# Mutating a minibinder against a SnoaL-like domain-containing protein

The target was a SnoaL-like domain-containing protein from Pseudomonadota.

Target sequence: MKLPAPVQAFFDADKDPHGAPPVDAFAPDAIVRDEAKTHAGRAAIETWFRQAKEENQHSSEPLELSEDGGFTIVRAEVTGQFPSSPAMLTFKFKLDEDQIKELEITV

Starting binder: SSERLEHVLRRLEEGLELLRAKYEIYRRAREHGDRKLAEEVRRELINMMEDMVYWLERNVHKLRREQ

Structure prediction before any mutation:
């Protein structure tokens, strides 16, 4: 499976239970929507990523890649030291000029 | 904070619901004499409980520091 470069960079970081926030993969004005909350801009996204790792120590393994309506959609298995592991989650990316402009994570 | 306390409790409750559902699979496997499935599900249950223990330890520690 071949992922677009910024998406690959995101999962390179997210597969590591202690991965550093992949801030450069995101556009400066990017947004992340996760757990019904919105995180806008690189600083907020960095905090969101770091806090999720501290809470869950999770690893994401991309299993399936598709395209829909200009979005890059990845289904990933998320495992780790958290109550609902393993979980199958959908990562929906909007890309702009080789950076992540939007990311939404759902079941 | 009280928001974080509610979050931790909610996540724990969700985990227990999943454990209960998985336990029913284990129980039925034993009832049907499916030793292979029963042993597999038993290992999964133990792994799930272990993940909950580690998660809870980390998150209770954070709650204590916030006080």
């Amino acid at each position: 499976m071949k992922l677009p470069a910024p998406v690959q960079a995101f999962f390179d970081a997210d597969k590591d239970p202690h991965g550093a926030p992949p801030v450069d993969a995101f556009a400066p004005d990017a947004i992340v929507r996760d757990e019904a909350k919105t995180h806008a801009g690189r600083a907020a996204i960095e905090t969101w990523f770091r806090q999720a790792k501290e809470e869950n120590q999770h690893s994401s393994e991309p299993l399936e890649l598709s395209e829909d309506g200009g979005f890059t959609i990845v289904r990933a298995e998320v495992t780790g030291q958290f109550p609902s592991s393993p979980a199958m989650l959908t990562f929906k990316f909007k890309l702009d000029e080789d950076q992540i402009k939007e990311l939404e994570i759902t079941v | 904070s009280s928001e974080r306390l509610e979050h931790v409790l909610r996540r724990l409750e969700e985990g227990l619901e999943l454990l209960r559902a998985k336990y029913e699979i284990y129980r039925r496997a034993r009832e049907h004499g499916d030793r292979k499935l029963a042993e597999e599900v038993r290992r999964e249950l133990i792994n799930m409980m272990e993940d909950m223990v580690y998660w809870l330890e980390r998150n209770v520690h954070k709650l204590r520091r916030e006080q």

All structures and effects on binding were computed rather than measured.

1. The first candidate carried Y54A, in the binder's second helix, where tyrosine rested against target Q81. The resulting binder was predicted to grip the target more firmly than the starting design, and it became the incumbent, the best design so far. A54 still touched Q81, although binder R11 lost its contact with target P83. The ring was probably more bulk than this spot needed.

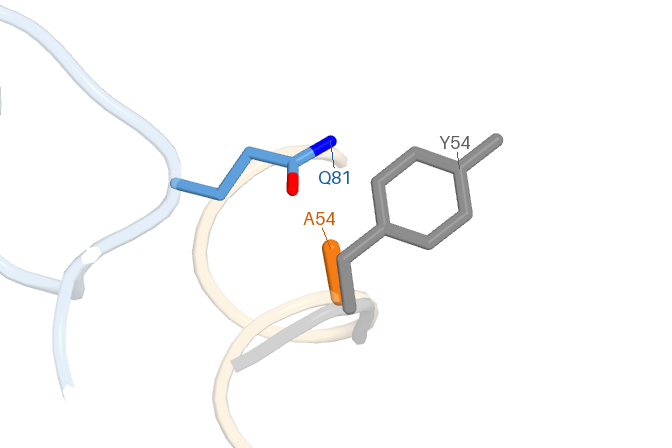
Y54A beside target Q81, with the old side chain in gray, the new one in orange and the target in blue. The close-ups each come from a single predicted structure, whose polar contacts are dashed; a bond that most other predictions lack is treated as absent in the text.

2. R58E changed a second-helix arginine that hydrogen-bonded to the backbones of target E55 and Q81, made another hydrogen bond to Q81 and lay against Q57. It left the predicted hold far looser than the incumbent's and was dropped. The binder could not be placed with confidence, plausibly because a negative side chain now faced the target's acidic E54 and E55.

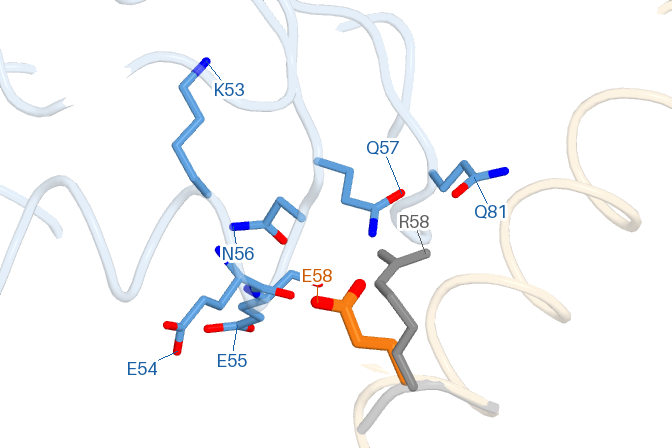
R58E laid onto the earlier design's pose, near target E54, E55, Q57 and Q81.

3. L18N replaced a first-helix leucine that touched target S84. Adding it was expected to make little difference to binding, and the incumbent stayed. N18 hydrogen-bonded to S84, while the salt bridge from binder K62 to target E54 disappeared. The gain and the loss may have offset each other.

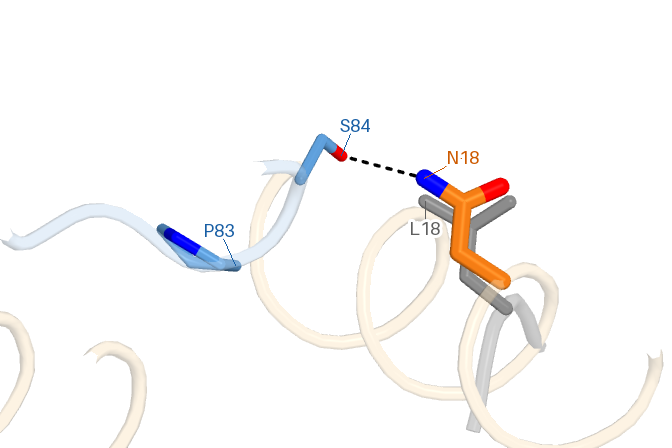
L18N with target P83 and S84.

4. R58K put lysine in place of the arginine that reached target E55, Q57 and Q81. By the model's reckoning, this candidate bound more weakly than the incumbent, and it was set aside. K58 kept the bond to the E55 backbone and formed one to Q57, but made none to Q81. Binder N59 also lost its bond to the E55 backbone. Positive charge alone was apparently insufficient: arginine's broad guanidinium group can span acceptors that lysine's single amine cannot.

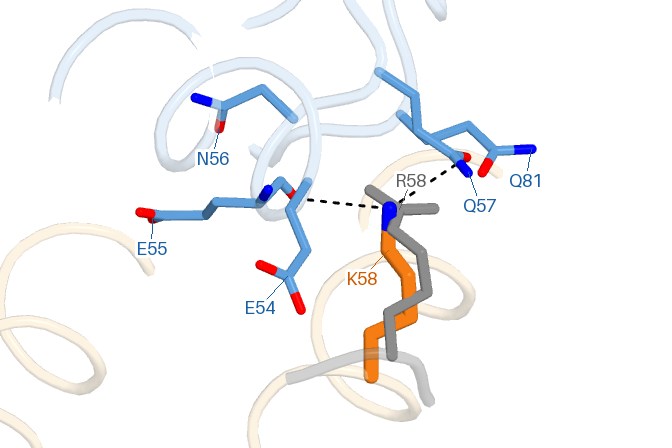
R58K among target E55, Q57 and Q81.

5. W55S removed a second-helix tryptophan that nestled against target E55, Q81, F82 and P83 and hydrogen-bonded to N56 and the E55 backbone. In silico, affinity fell steeply relative to the incumbent, so tryptophan stayed. No reliable bound arrangement emerged. Serine was presumably much too small to bridge the target's helix and loop as the indole ring had.

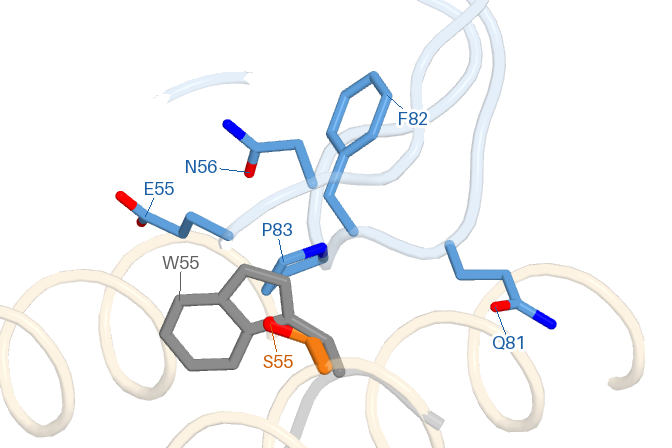
W55S superimposed on the earlier design's pose, with target E55, N56, Q81, F82 and P83.

6. R11K altered a first-helix arginine that formed a salt bridge with target E55 and a hydrogen bond with N56. The modelled interface was worse than the incumbent's, and the mutation was not kept. K11 paired with target E35 instead, and binder R58 gained a bond to the backbone of target E54. These seemingly did not repay the loss of the arginine's two partners.

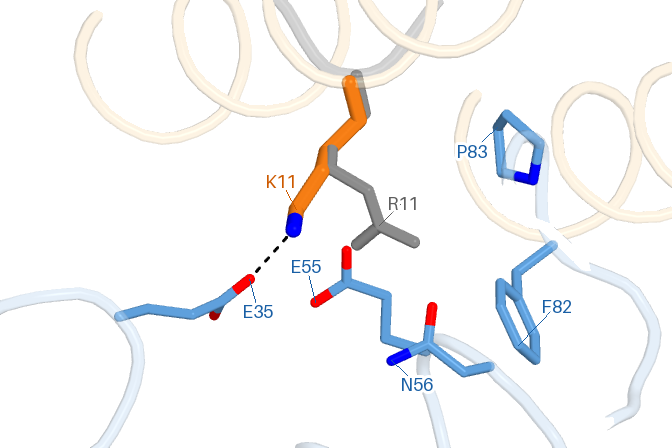
R11K near target E35, E55 and N56.

7. N59M replaced a second-helix asparagine that touched target E55 and hydrogen-bonded to its backbone. This yielded a firmer predicted grip than the incumbent's, and the candidate took over, carrying Y54A and N59M. M59 lay against E55 without the hydrogen bond, and binder W55 also lost its bond to that backbone. Methionine may have covered the nonpolar stem of the glutamate better, or suited the helix better than asparagine did.

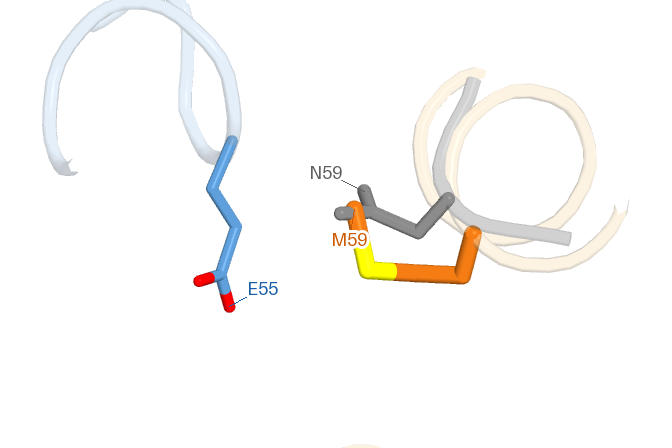
N59M beside target E55.

8. D51F put phenylalanine where a second-helix aspartate rested on target Q81. The computed hold was much looser than the incumbent's, and the mutation was discarded. The model found no trustworthy placement for the binder. A large hydrophobic ring probably fitted poorly against this polar edge of the target.

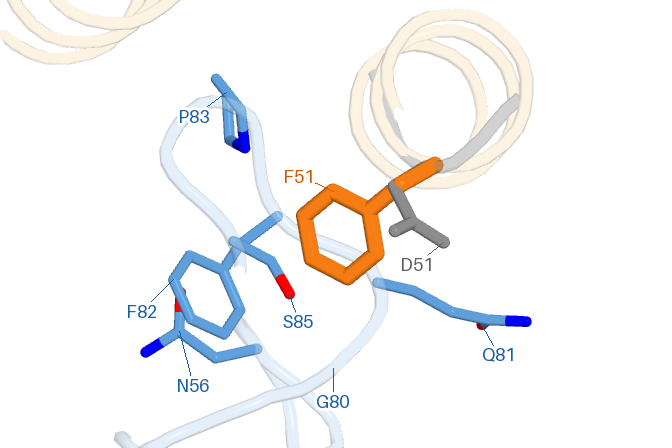
D51F laid onto the earlier design's pose, near target G80, Q81, F82 and P83.

9. R58L exchanged the arginine contacting target E55, Q57 and Q81 for leucine. The mutation was expected to make binding far weaker, and the incumbent stood. L58 only leaned on E55. Being shorter and nonpolar, leucine could not supply the arginine's hydrogen bonds, which likely explained the drop.

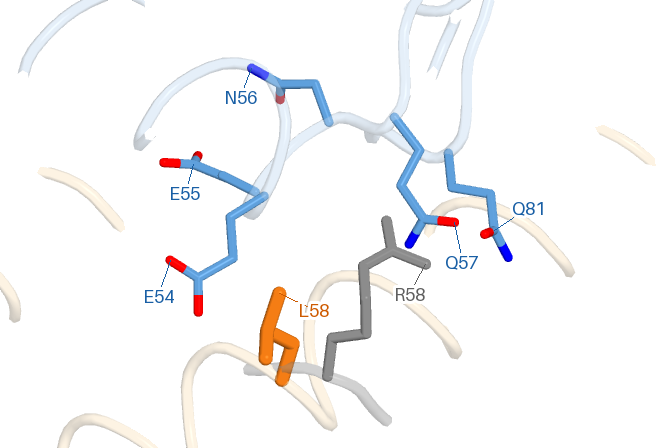
R58L with target E55, Q57 and Q81.

10. R58I placed isoleucine at the same site, where arginine linked target E55, Q57 and Q81. The model judged this candidate a much weaker binder than the incumbent, and it was passed over. I58 merely grazed target E54, E55 and Q57, while binder K62 came to rest on E54. A short, branched hydrocarbon seemed to lack both the reach and the polarity required.

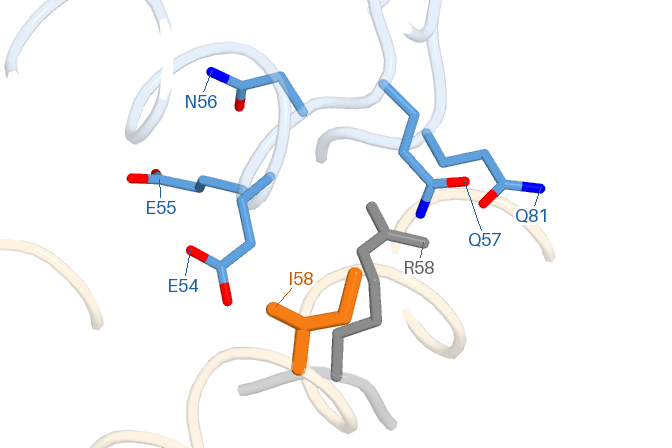
R58I among target E54, E55, Q57 and Q81.

11. M52K changed a second-helix methionine that lay against target P83. Computed affinity declined sharply relative to the incumbent, so methionine was retained. The bound arrangement was too uncertain to assign contacts. Proline's ring offers a nonpolar surface, and pressing a charged amine onto it would probably cost hydration without providing a partner.

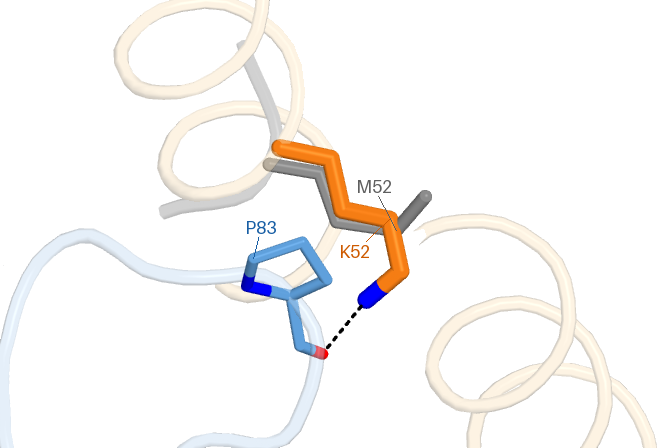
M52K beside target P83.

12. M48N replaced a second-helix methionine that only brushed target S85. The predicted interface was about equal to that of the incumbent, which remained in place. N48 hydrogen-bonded to the S85 backbone. Such a bond may have added little because both partners could otherwise bond to water.

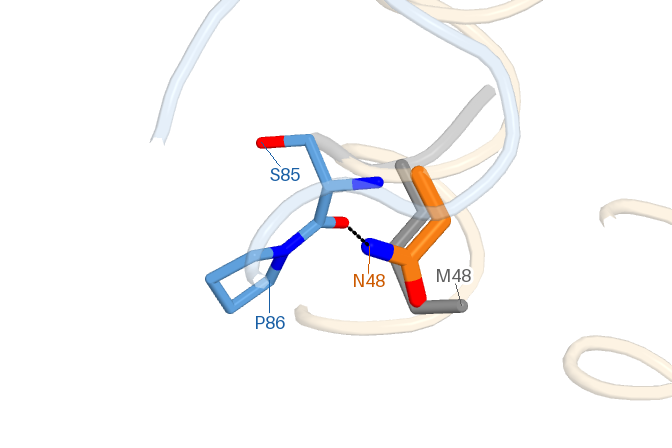
M48N with target S85 and P86.

13. L18A shortened the first-helix leucine that rested on target S84. The resulting binder was predicted to grip more firmly than the incumbent and succeeded it, adding L18A to Y54A and N59M. A18 still touched S84, and binder D51 gained a contact with target G80. Since the roughly leucine-sized asparagine had changed little, smallness may have been what mattered, letting the binder settle closer.

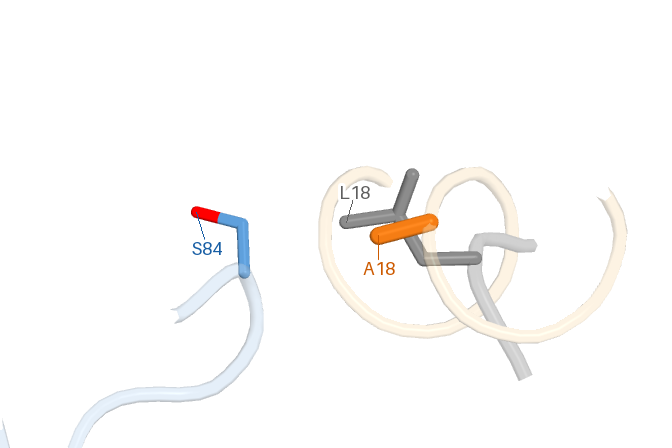
L18A beside target S84.

14. H7Y swapped out a first-helix histidine that touched and hydrogen-bonded to target E55. It left the modelled hold looser than the incumbent's and was not carried forward. Y7 scarcely reached target E35 and E55. Binder R11 lost its salt bridge to E55, while binder A18 and D51 parted from target S84 and G80, respectively. In exchange, binder W55 bonded to target N56 and binder K62 paired with E55. Such scattered changes suggested that the larger ring had shifted the whole binder.

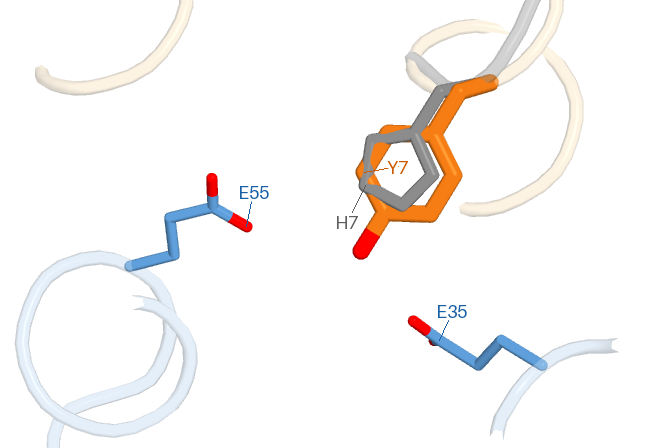
H7Y near target E35 and E55.

15. D51V substituted valine for the aspartate that now touched target G80 and Q81. Adding it was predicted to weaken binding greatly, and the incumbent was unchanged. No dependable complex emerged. Valine is far smaller than phenylalanine, so bulk alone was unlikely to explain both results; lost polarity was a plausible common cause.

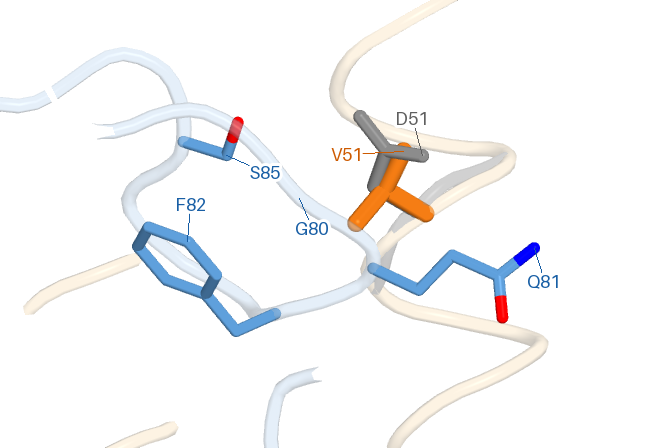
D51V superimposed on the earlier design's pose, with target G80, Q81, F82 and S85.

16. R58L was tried again, now alongside L18A, removing the arginine that engaged target E55, Q57 and Q81. By the model's estimate it bound more weakly than the incumbent, though by a smaller margin than before, and arginine stayed. L58 again rested only on E55, so the missing hydrogen bonds remained the likely cause. The contacts did not explain the milder penalty.

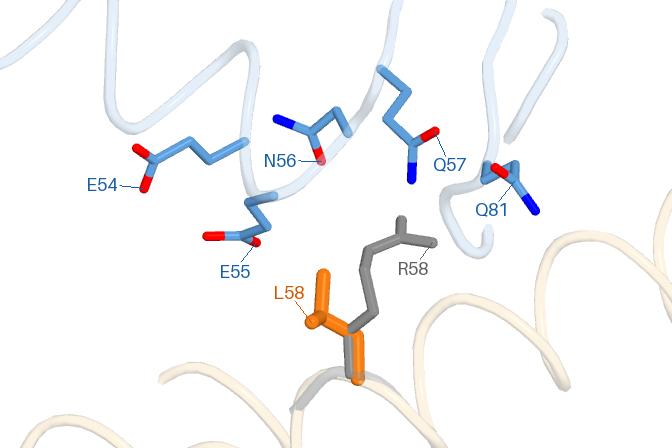
R58L near target E54, E55, Q57 and Q81.

17. D51N converted the aspartate against target G80 and Q81 into its neutral amide. In silico, affinity was about on par with the incumbent's, and the mutation was not adopted. N51 hydrogen-bonded to the G80 backbone and still touched Q81. Together with the phenylalanine and valine results, this suggested that the site needed a compact polar group, with or without a negative charge.

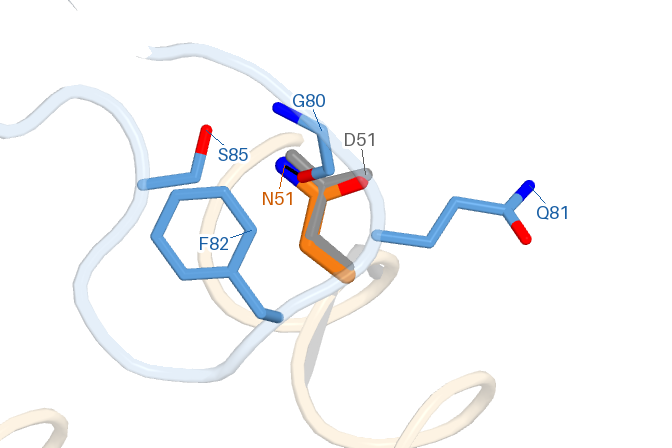
D51N with target G80, Q81, F82 and S85.

The best design overall was candidate 13, which combined Y54A, N59M and L18A. It was predicted to bind far better than the starting design, and its interface was modelled with confidence.

Final binder: SSERLEHVLRRLEEGLEALRAKYEIYRRAREHGDRKLAEEVRRELINMMEDMVAWLERMVHKLRREQ

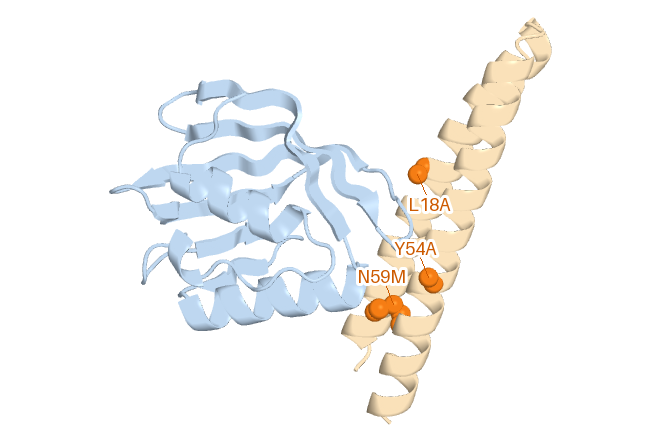
The whole final complex, with the target in pale blue, the binder in pale orange and the side chains changed by L18A, Y54A and N59M as orange spheres.

For this target, the predictions favored a binder whose second helix joined the target's E55–Q57 stretch to its Q81–P83 loop. Three binder positions appeared central: a large aromatic at W55 to span both, arginine at R58 to hydrogen-bond to both, and a nonpolar M52 over the proline. On the first helix, H7 and R11 supplied polar partners for target E55, with R11 also reaching target E35, N56 and P83 in the final model. Binder E3 paired with target K37, but its contribution went untested.

Around that core, the predictions favored alanine at binder positions 18 and 54, methionine at 59, and aspartate or asparagine at 51. They argued against replacing R11 or R58 even with lysine, putting acidic or aliphatic residues at 58, shrinking W55 to serine, and introducing lysine at 52, hydrophobic residues at 51 or tyrosine at 7. New hydrogen bonds from binder positions 18, 48 and 51 brought no clear predicted gain, whereas all three retained mutations placed a nonpolar side chain on an existing contact.